Researcher: The target is a bacterial bacteriophytochrome heme oxygenase, possibly one domain of it: MQRLKSETRPHHERTEAQVRLMDPDLTPTAYRRHLEALHGFYAPLETRLAGLGLDAVAGLSVHARWKVPLLVEDLRALGHDDASLARLPRCGELPSLAGVPEALGCLYVLEGSTLGGQLILRHLRRHFDGTPLGPFAFFRAYGDDVGPRWRAFGEAVNQASVAAADDAFDSRAVKGAQDTFDAFAAWLRREQAHASVSA

The starting design is a 78-residue minibinder: MDLDFLLEFSAEDFEKEFNKALDELVDVVYESKKKGYSKEQVLSSARDAFLKFIEEHNLEGYADEFFEFVEDLVDWLA

Co-folded model of the target and the binder:
Amino acid sequence: MQRLKSETRPHHERTEAQVRLMDPDLTPTAYRRHLEALHGFYAPLETRLAGLGLDAVAGLSVHARWKVPLLVEDLRALGHDDASLARLPRCGELPSLAGVPEALGCLYVLEGSTLGGQLILRHLRRHFDGTPLGPFAFFRAYGDDVGPRWRAFGEAVNQASVAAADDAFDSRAVKGAQDTFDAFAAWLRREQAHASVSA
Amino acid sequence: MDLDFLLEFSAEDFEKEFNKALDELVDVVYESKKKGYSKEQVLSSARDAFLKFIEEHNLEGYADEFFEFVEDLVDWLA
């Protein structure tokens, strides 16, 4: 965990610059478009993660960490149905996840975003007060369990590193996290550029 | 007796008390960012609020266990 935090900070900062949900002039349309972009990244990424054998990682409980259902809940509250969800653009340039260490690095990014989501949740509730845009389920994430699940994730990653007894494990996890941040930032830039041209 | 007392004060009890503080910490960070504070000032404000919460609830013995989470929370807040 320590190397994940220290060696991904520049990638995290660049990615945060693409997240516009804290803007004081955020419109309902801009909020909806950002959720659609989040779905476009998370849906294909979580499908790939599900195929990487992460169920074997002790204490991870990866099947309890999927967030696409939360995005679908919020998008349905914004008027999406099964047909319109199926037509949403999907990211084709996902991070290369060669194995379990890289996948844990990827999950570091997705799990850490549940902490950042708490601030975004606070802002959305205040900013859209009196406008029924929906439950903000994606940003609420695990609710009261966000803290416990973040700690359990950190413990699972540290135990996996020790159990692997492989000097390359930590570097591969850092690479997975760095590649995930970069892929997400690139995707958000493309979706924001598309929105600007279409407006 | 002392051992039995320690076994009754579980990690679950810590998580419950911490979750009560979480909304306050998020509010402190939110208001600090609205004021245009730097990331360092935001972190300082969150640490001060957390220390105050720990003191008010007699949780000083557990402060170190949650300081990493407060730092992680601020580091991940966009």

Where do they meet?

Modeller: On a mostly helical surface. Binder helix 1 runs past target P148 and D144 toward L119, R122 and R126, while helix 3 lies against target K5, L115 and W150. All structures and binding effects here are computed estimates, untested by experiment.

Researcher: What does F14L+L77S do?

Modeller: It is expected to enhance affinity and becomes the working design. Position 14 in helix 1 has no stable target contact either way. In helix 3, the smaller, polar S77 keeps target L119 but gives up G116, and binder Y30 loses L119. The contacts don't explain the gain.

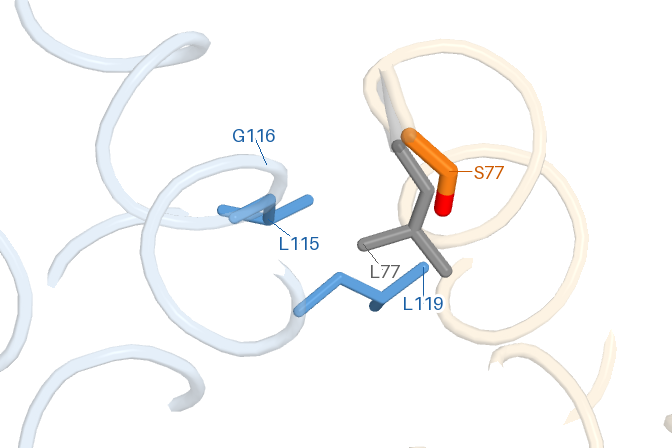
L77S near target L115, G116 and L119, with the old side chain gray, the new one orange and target residues blue. Dashes in these pictures mark polar contacts in a single prediction; the discussion ignores those that don't recur across predictions.

Researcher: And N19D+E31Q+E65L?

Modeller: Predicted affinity is lower. Binder N19 hydrogen-bonds to the backbone of target D144, whereas D19 puts one negative charge beside another. Q31 loses the salt bridge to target R126, and L65 only grazes target R151. Either charge change in helix 1 could be responsible.

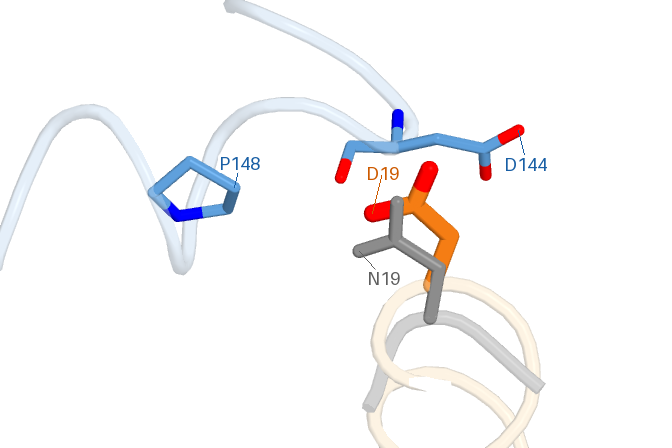
N19D beside target D144 and P148.

Researcher: How does E15W+Y30T+F69K fare?

Modeller: It is far less likely to bind, by the model, and has no reliable placement. Binder E15 had touched target P148, Y30 had lain against target M22, R122, H123 and R126, and F69 against target L115, G147 and W150. Losing both aromatic rings plausibly removes too much packing.

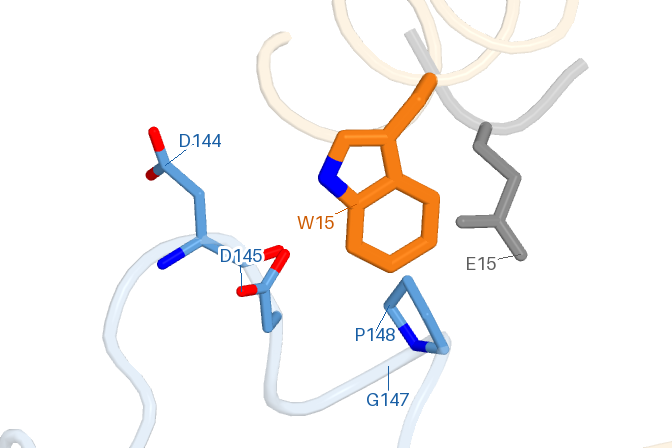
E15W laid onto the earlier pose, near target D144, D145, G147 and P148.

Researcher: What about E68R+W76V?

Modeller: Predicted affinity falls sharply, leaving the pose uncertain. Binder W76 nestles among target H12, Y108, V109, G112, S113, L115, W150 and F181, a space valine is probably too small to fill. R68 also reverses a charge that paired with target K5.

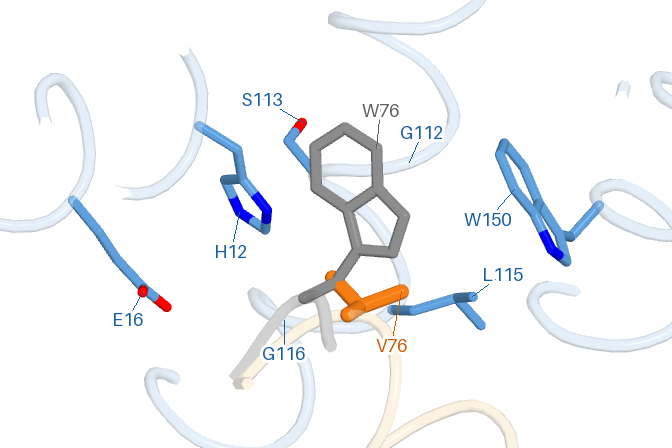
W76V amid target H12, G112, S113, L115 and W150.

Researcher: And E31D+E65D?

Modeller: Predicted affinity is essentially unchanged, so the working design stays. The shorter D31 still pairs with target R126, and position 65 makes no lasting contact before or after. A few contacts fade, including binder N19's hydrogen bond, at no evident cost.

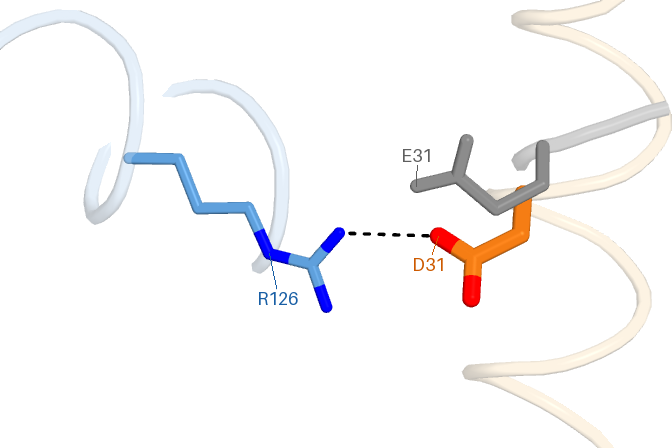
E31D beside target R126.

Researcher: What happens with E15F+E31W+F69V?

Modeller: This mutant is expected to reduce affinity. F15 adds contact with target R151, but W31 merely leans on target R126, without the salt bridge. V69 touches target W150 and R151 while losing L115 and G147. The lost charge pair or the missing ring may outweigh the new contacts.

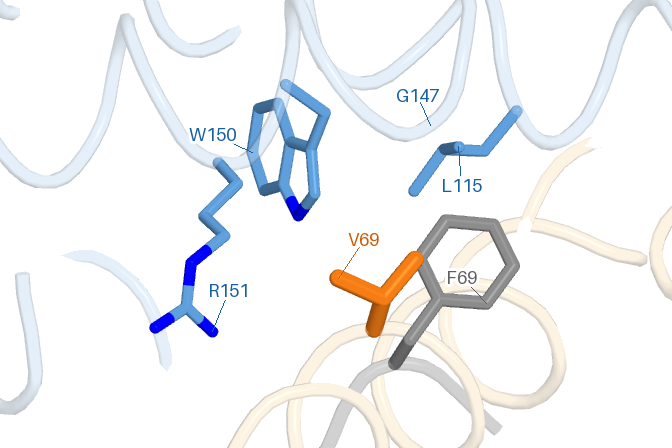
F69V near target L115, G147, W150 and R151.

Researcher: E15D+V26I+S77R?

Modeller: Binding is much less likely, by the model, which cannot settle on a pose. Binder V26 fits against target Q118, L119 and R122, and S77 against L119. Larger side chains might crowd these spots, though shortening E15 beside target P148 confounds that reading.

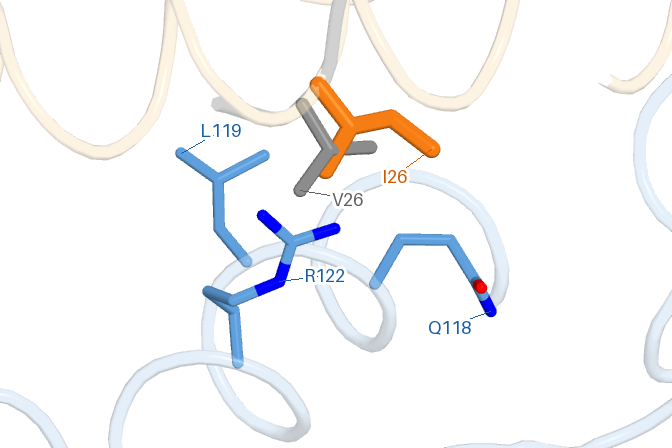
V26I laid onto the earlier pose, by target Q118, L119 and R122.

Researcher: How about E15A+E65R?

Modeller: Expected affinity stays about level, and neither mutation is kept. A15 still touches target P148, and R65, like the glutamate, holds no stable contact. Neither acid seems essential in this design.

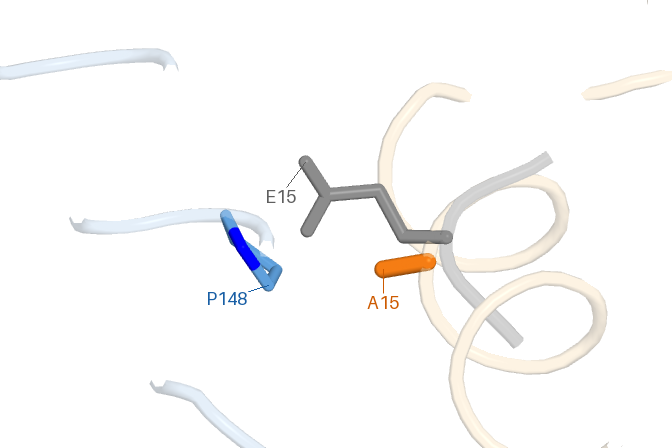
E15A next to target P148.

Researcher: And Y30H+D72V+S77N?

Modeller: Predicted affinity is far lower, with no dependable pose. Binder D72 had formed a salt bridge with target K5 and a hydrogen bond with target W150, and valine can make neither. Y30, hydrogen-bonded to target H123, shrinks, while position 77 grows beside target L119. Any of these could contribute.

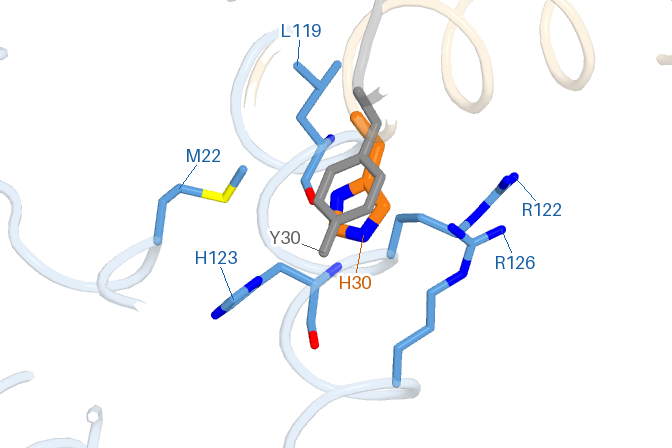
Y30H laid onto the earlier pose, among target M22, L119, R122, H123 and R126.

Researcher: What does Y30R+L73M give?

Modeller: A design less likely to bind, by the model. R30 keeps only target H123 of the tyrosine's partners, loses the hydrogen bond and brings positive charge near target R126, a probable repulsion. M73 in helix 3 trades target L115 for L119. The binder shifts, moving its N19 from target D144 to R122.

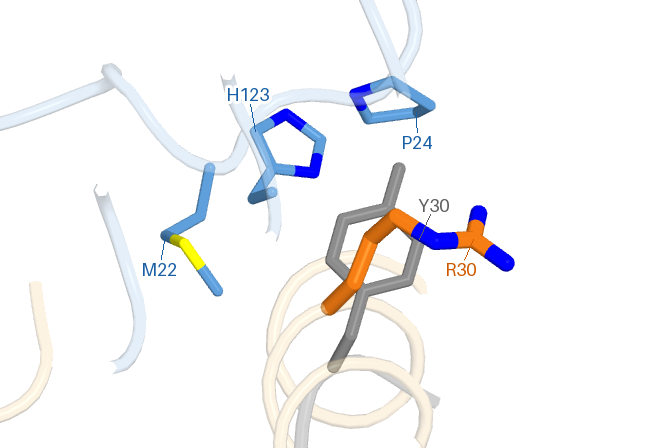
Y30R near target M22, P24 and H123, with the old binder laid onto the new pose.

Researcher: D23L+V26R?

Modeller: A large reduction in affinity is expected, and the placement is unresolved. L23 cannot keep the aspartate's salt bridge to target R122, and R26 puts a long, positive side chain where valine touched that same arginine. Both seem poorly matched to it.

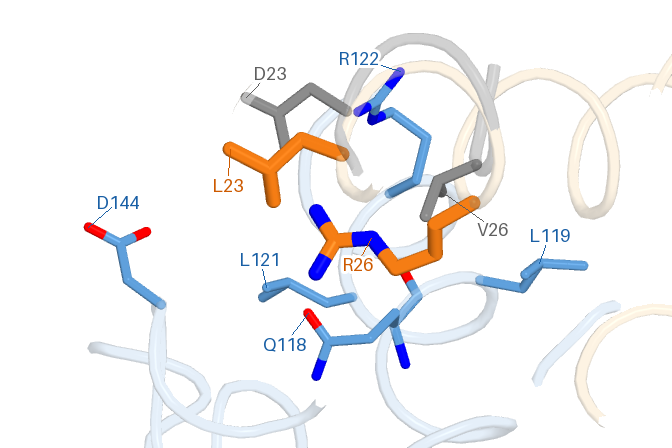
V26R+D23L laid onto the earlier pose, near target Q118, L119, R122 and D144.

Researcher: And F18Y+V29I?

Modeller: Predicted affinity is higher, making this the working design. In helix 1, F18 only brushed target G147, and Y18 also brushes D144 and P148. The larger I29 stays on target L119. Binder Y30 regains L119 and binder L22 meets target D144, though some contacts lapse, including binder F69's with target W150. Snugger packing along helix 1 may be the reason.

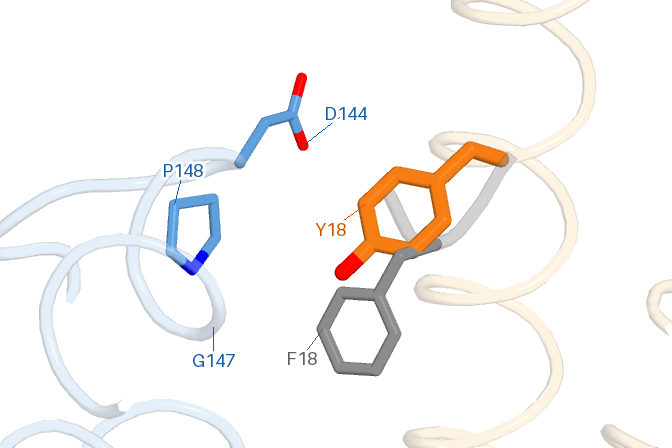
F18Y near target D144, G147 and P148.

Researcher: What about L6F+D72L+S77P?

Modeller: By the model, it is far less likely to bind, and no convincing complex forms. L72 cannot make the aspartate's polar bonds to target K5 and W150. Proline may distort the end of helix 3 near target L119, and F6 enlarges a loop residue that touched target P148.

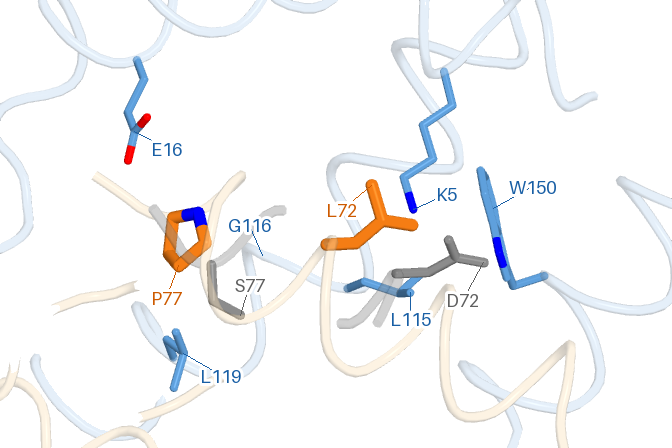
S77P+D72L near target K5, L115, L119 and W150.

Researcher: N19S+Y30I+E65D?

Modeller: Expected affinity drops. S19 gains a hydrogen bond to target D144, and D65 keeps the salt bridge that E65 now makes with target R151. But I30 reaches only target L119 and R122, losing M22, H123 and R126, and binder E31's salt bridge goes too. The missing tyrosine is the likeliest cause.

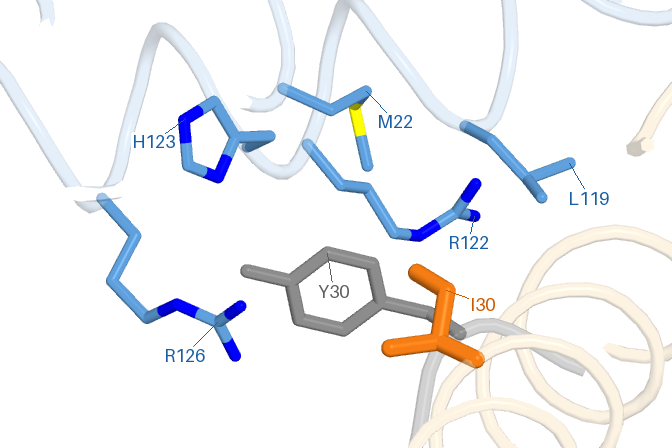
Y30I among target M22, L119, R122, H123 and R126.

Researcher: How does V26D+D27W+S77T do?

Modeller: Predicted affinity plunges, and the binder finds no clear position. D26 puts a charge where valine met hydrophobic target L119, W27 removes the acid paired with target R122 and R126, and T77 adds a branch beside L119. Their separate costs are unknown.

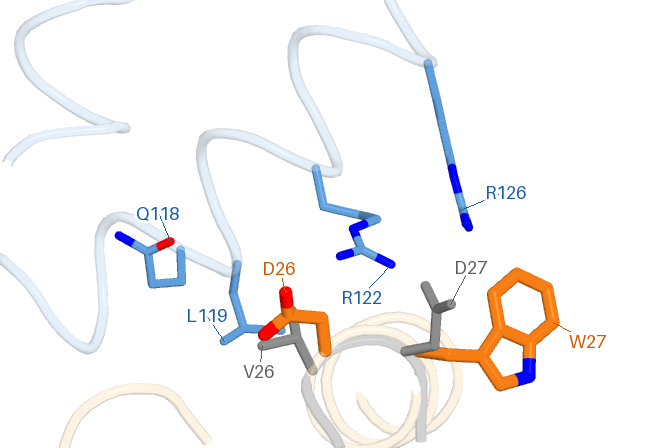
V26D+D27W laid onto the earlier pose, by target Q118, L119, R122 and R126.

Researcher: And E15D+N19R+L73F?

Modeller: This is more likely to bind, by the model, and becomes the working design. E15 had lost touch with the target, but D15 meets P148 and pairs with R151. R19 stays against target D144 and adds P148 and a salt bridge to D145. F73 extends from target L115 to Q118. Better charge matching and packing probably outweigh binder D27's lost bridge to target R126. So E15D, also in an earlier losing mutant, is acceptable in this company.

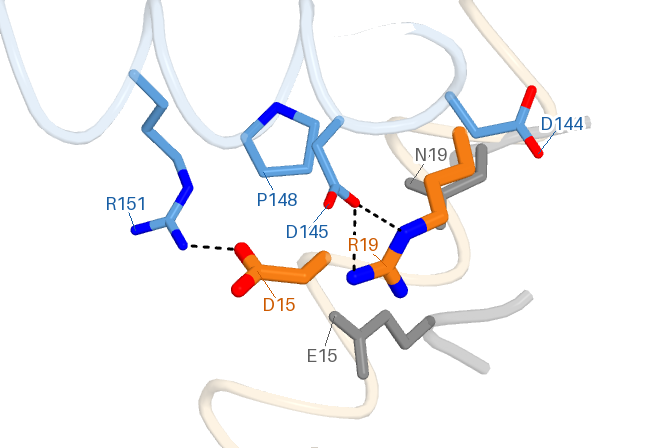
N19R+E15D near target D144, D145, P148 and R151, with the old binder laid onto the new pose.

Researcher: What does F67L+E68N+F69Y do?

Modeller: It is expected to enhance affinity, and these helix 3 mutations carry forward. Position 67 stays clear of the target, N68 drops the salt bridge to target K5, and Y69 touches target G147 and W150 as phenylalanine did. The local contacts offer no explanation, but helix 1 may sit better: its L14, L22 and V26 gain target R151, D144 and L119 respectively.

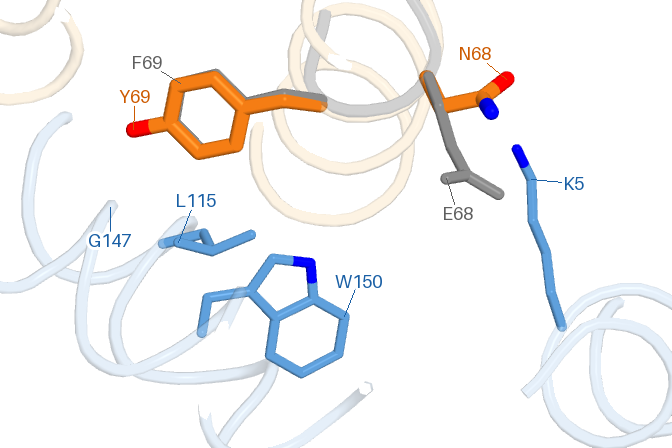
F69Y+E68N near target K5, L115, G147 and W150.

Researcher: And Y30F+W76N?

Modeller: Predicted affinity is lower. F30 loses the hydrogen bond to target H123 and contact with L119. N76 gains a backbone hydrogen bond with target G116 but no longer reaches Y108, V109, S113 or F181. Either loss could matter.

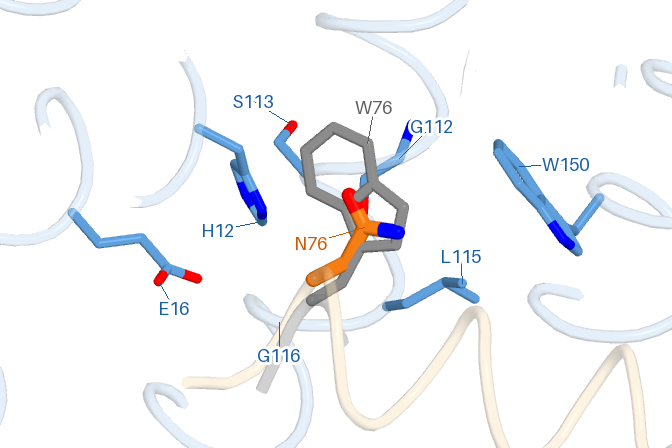
W76N amid target H12, G112, S113, L115 and G116.

Researcher: Which design comes out best?

Modeller: The one combining F14L+L77S, F18Y+V29I, E15D+N19R+L73F and F67L+E68N+F69Y. Its modelled interface is confident, and its predicted affinity is far above the start's: MDLDFLLEFSAEDLDKEYRKALDELVDVIYESKKKGYSKEQVLSSARDAFLKFIEEHNLEGYADEFLNYVEDFVDWSA

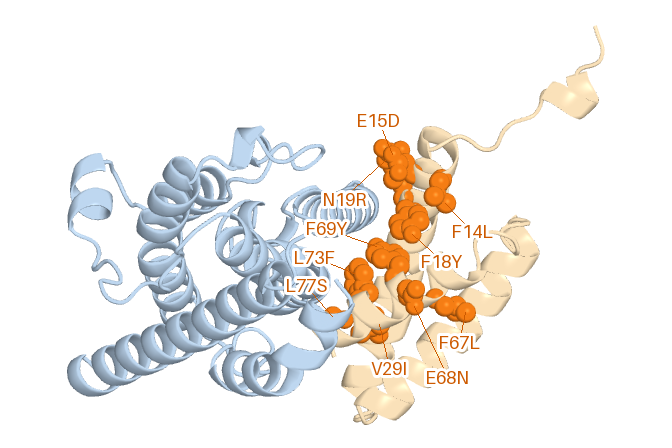
The final complex, with the target pale blue, the binder pale orange and side chains that differ from the start as orange spheres.

Researcher: So what does this target want from a binder?

Modeller: The mutations came in groups, so individual roles are inferred. The predictions favor large aromatics at the main contacts: binder W76 by target G112 and L115, Y30 by target H123, and a ring at 69 by target G147 and W150. Around target L115 to L119, they favor hydrophobic V26, I29 and F73, with a small serine at 77.

They also favor complementary charges: binder acids at 23, 27 and 31 facing target R122 and R126, D72 facing target K5 and W150, and D15 and R19 facing target R151 and D145 respectively. Positions 15 and 65 tolerate some variation.

By the model, avoid replacing Y30 or W76, making D72 hydrophobic, charging position 26, or placing like charges beside target D144 or R126 from positions 19 or 30.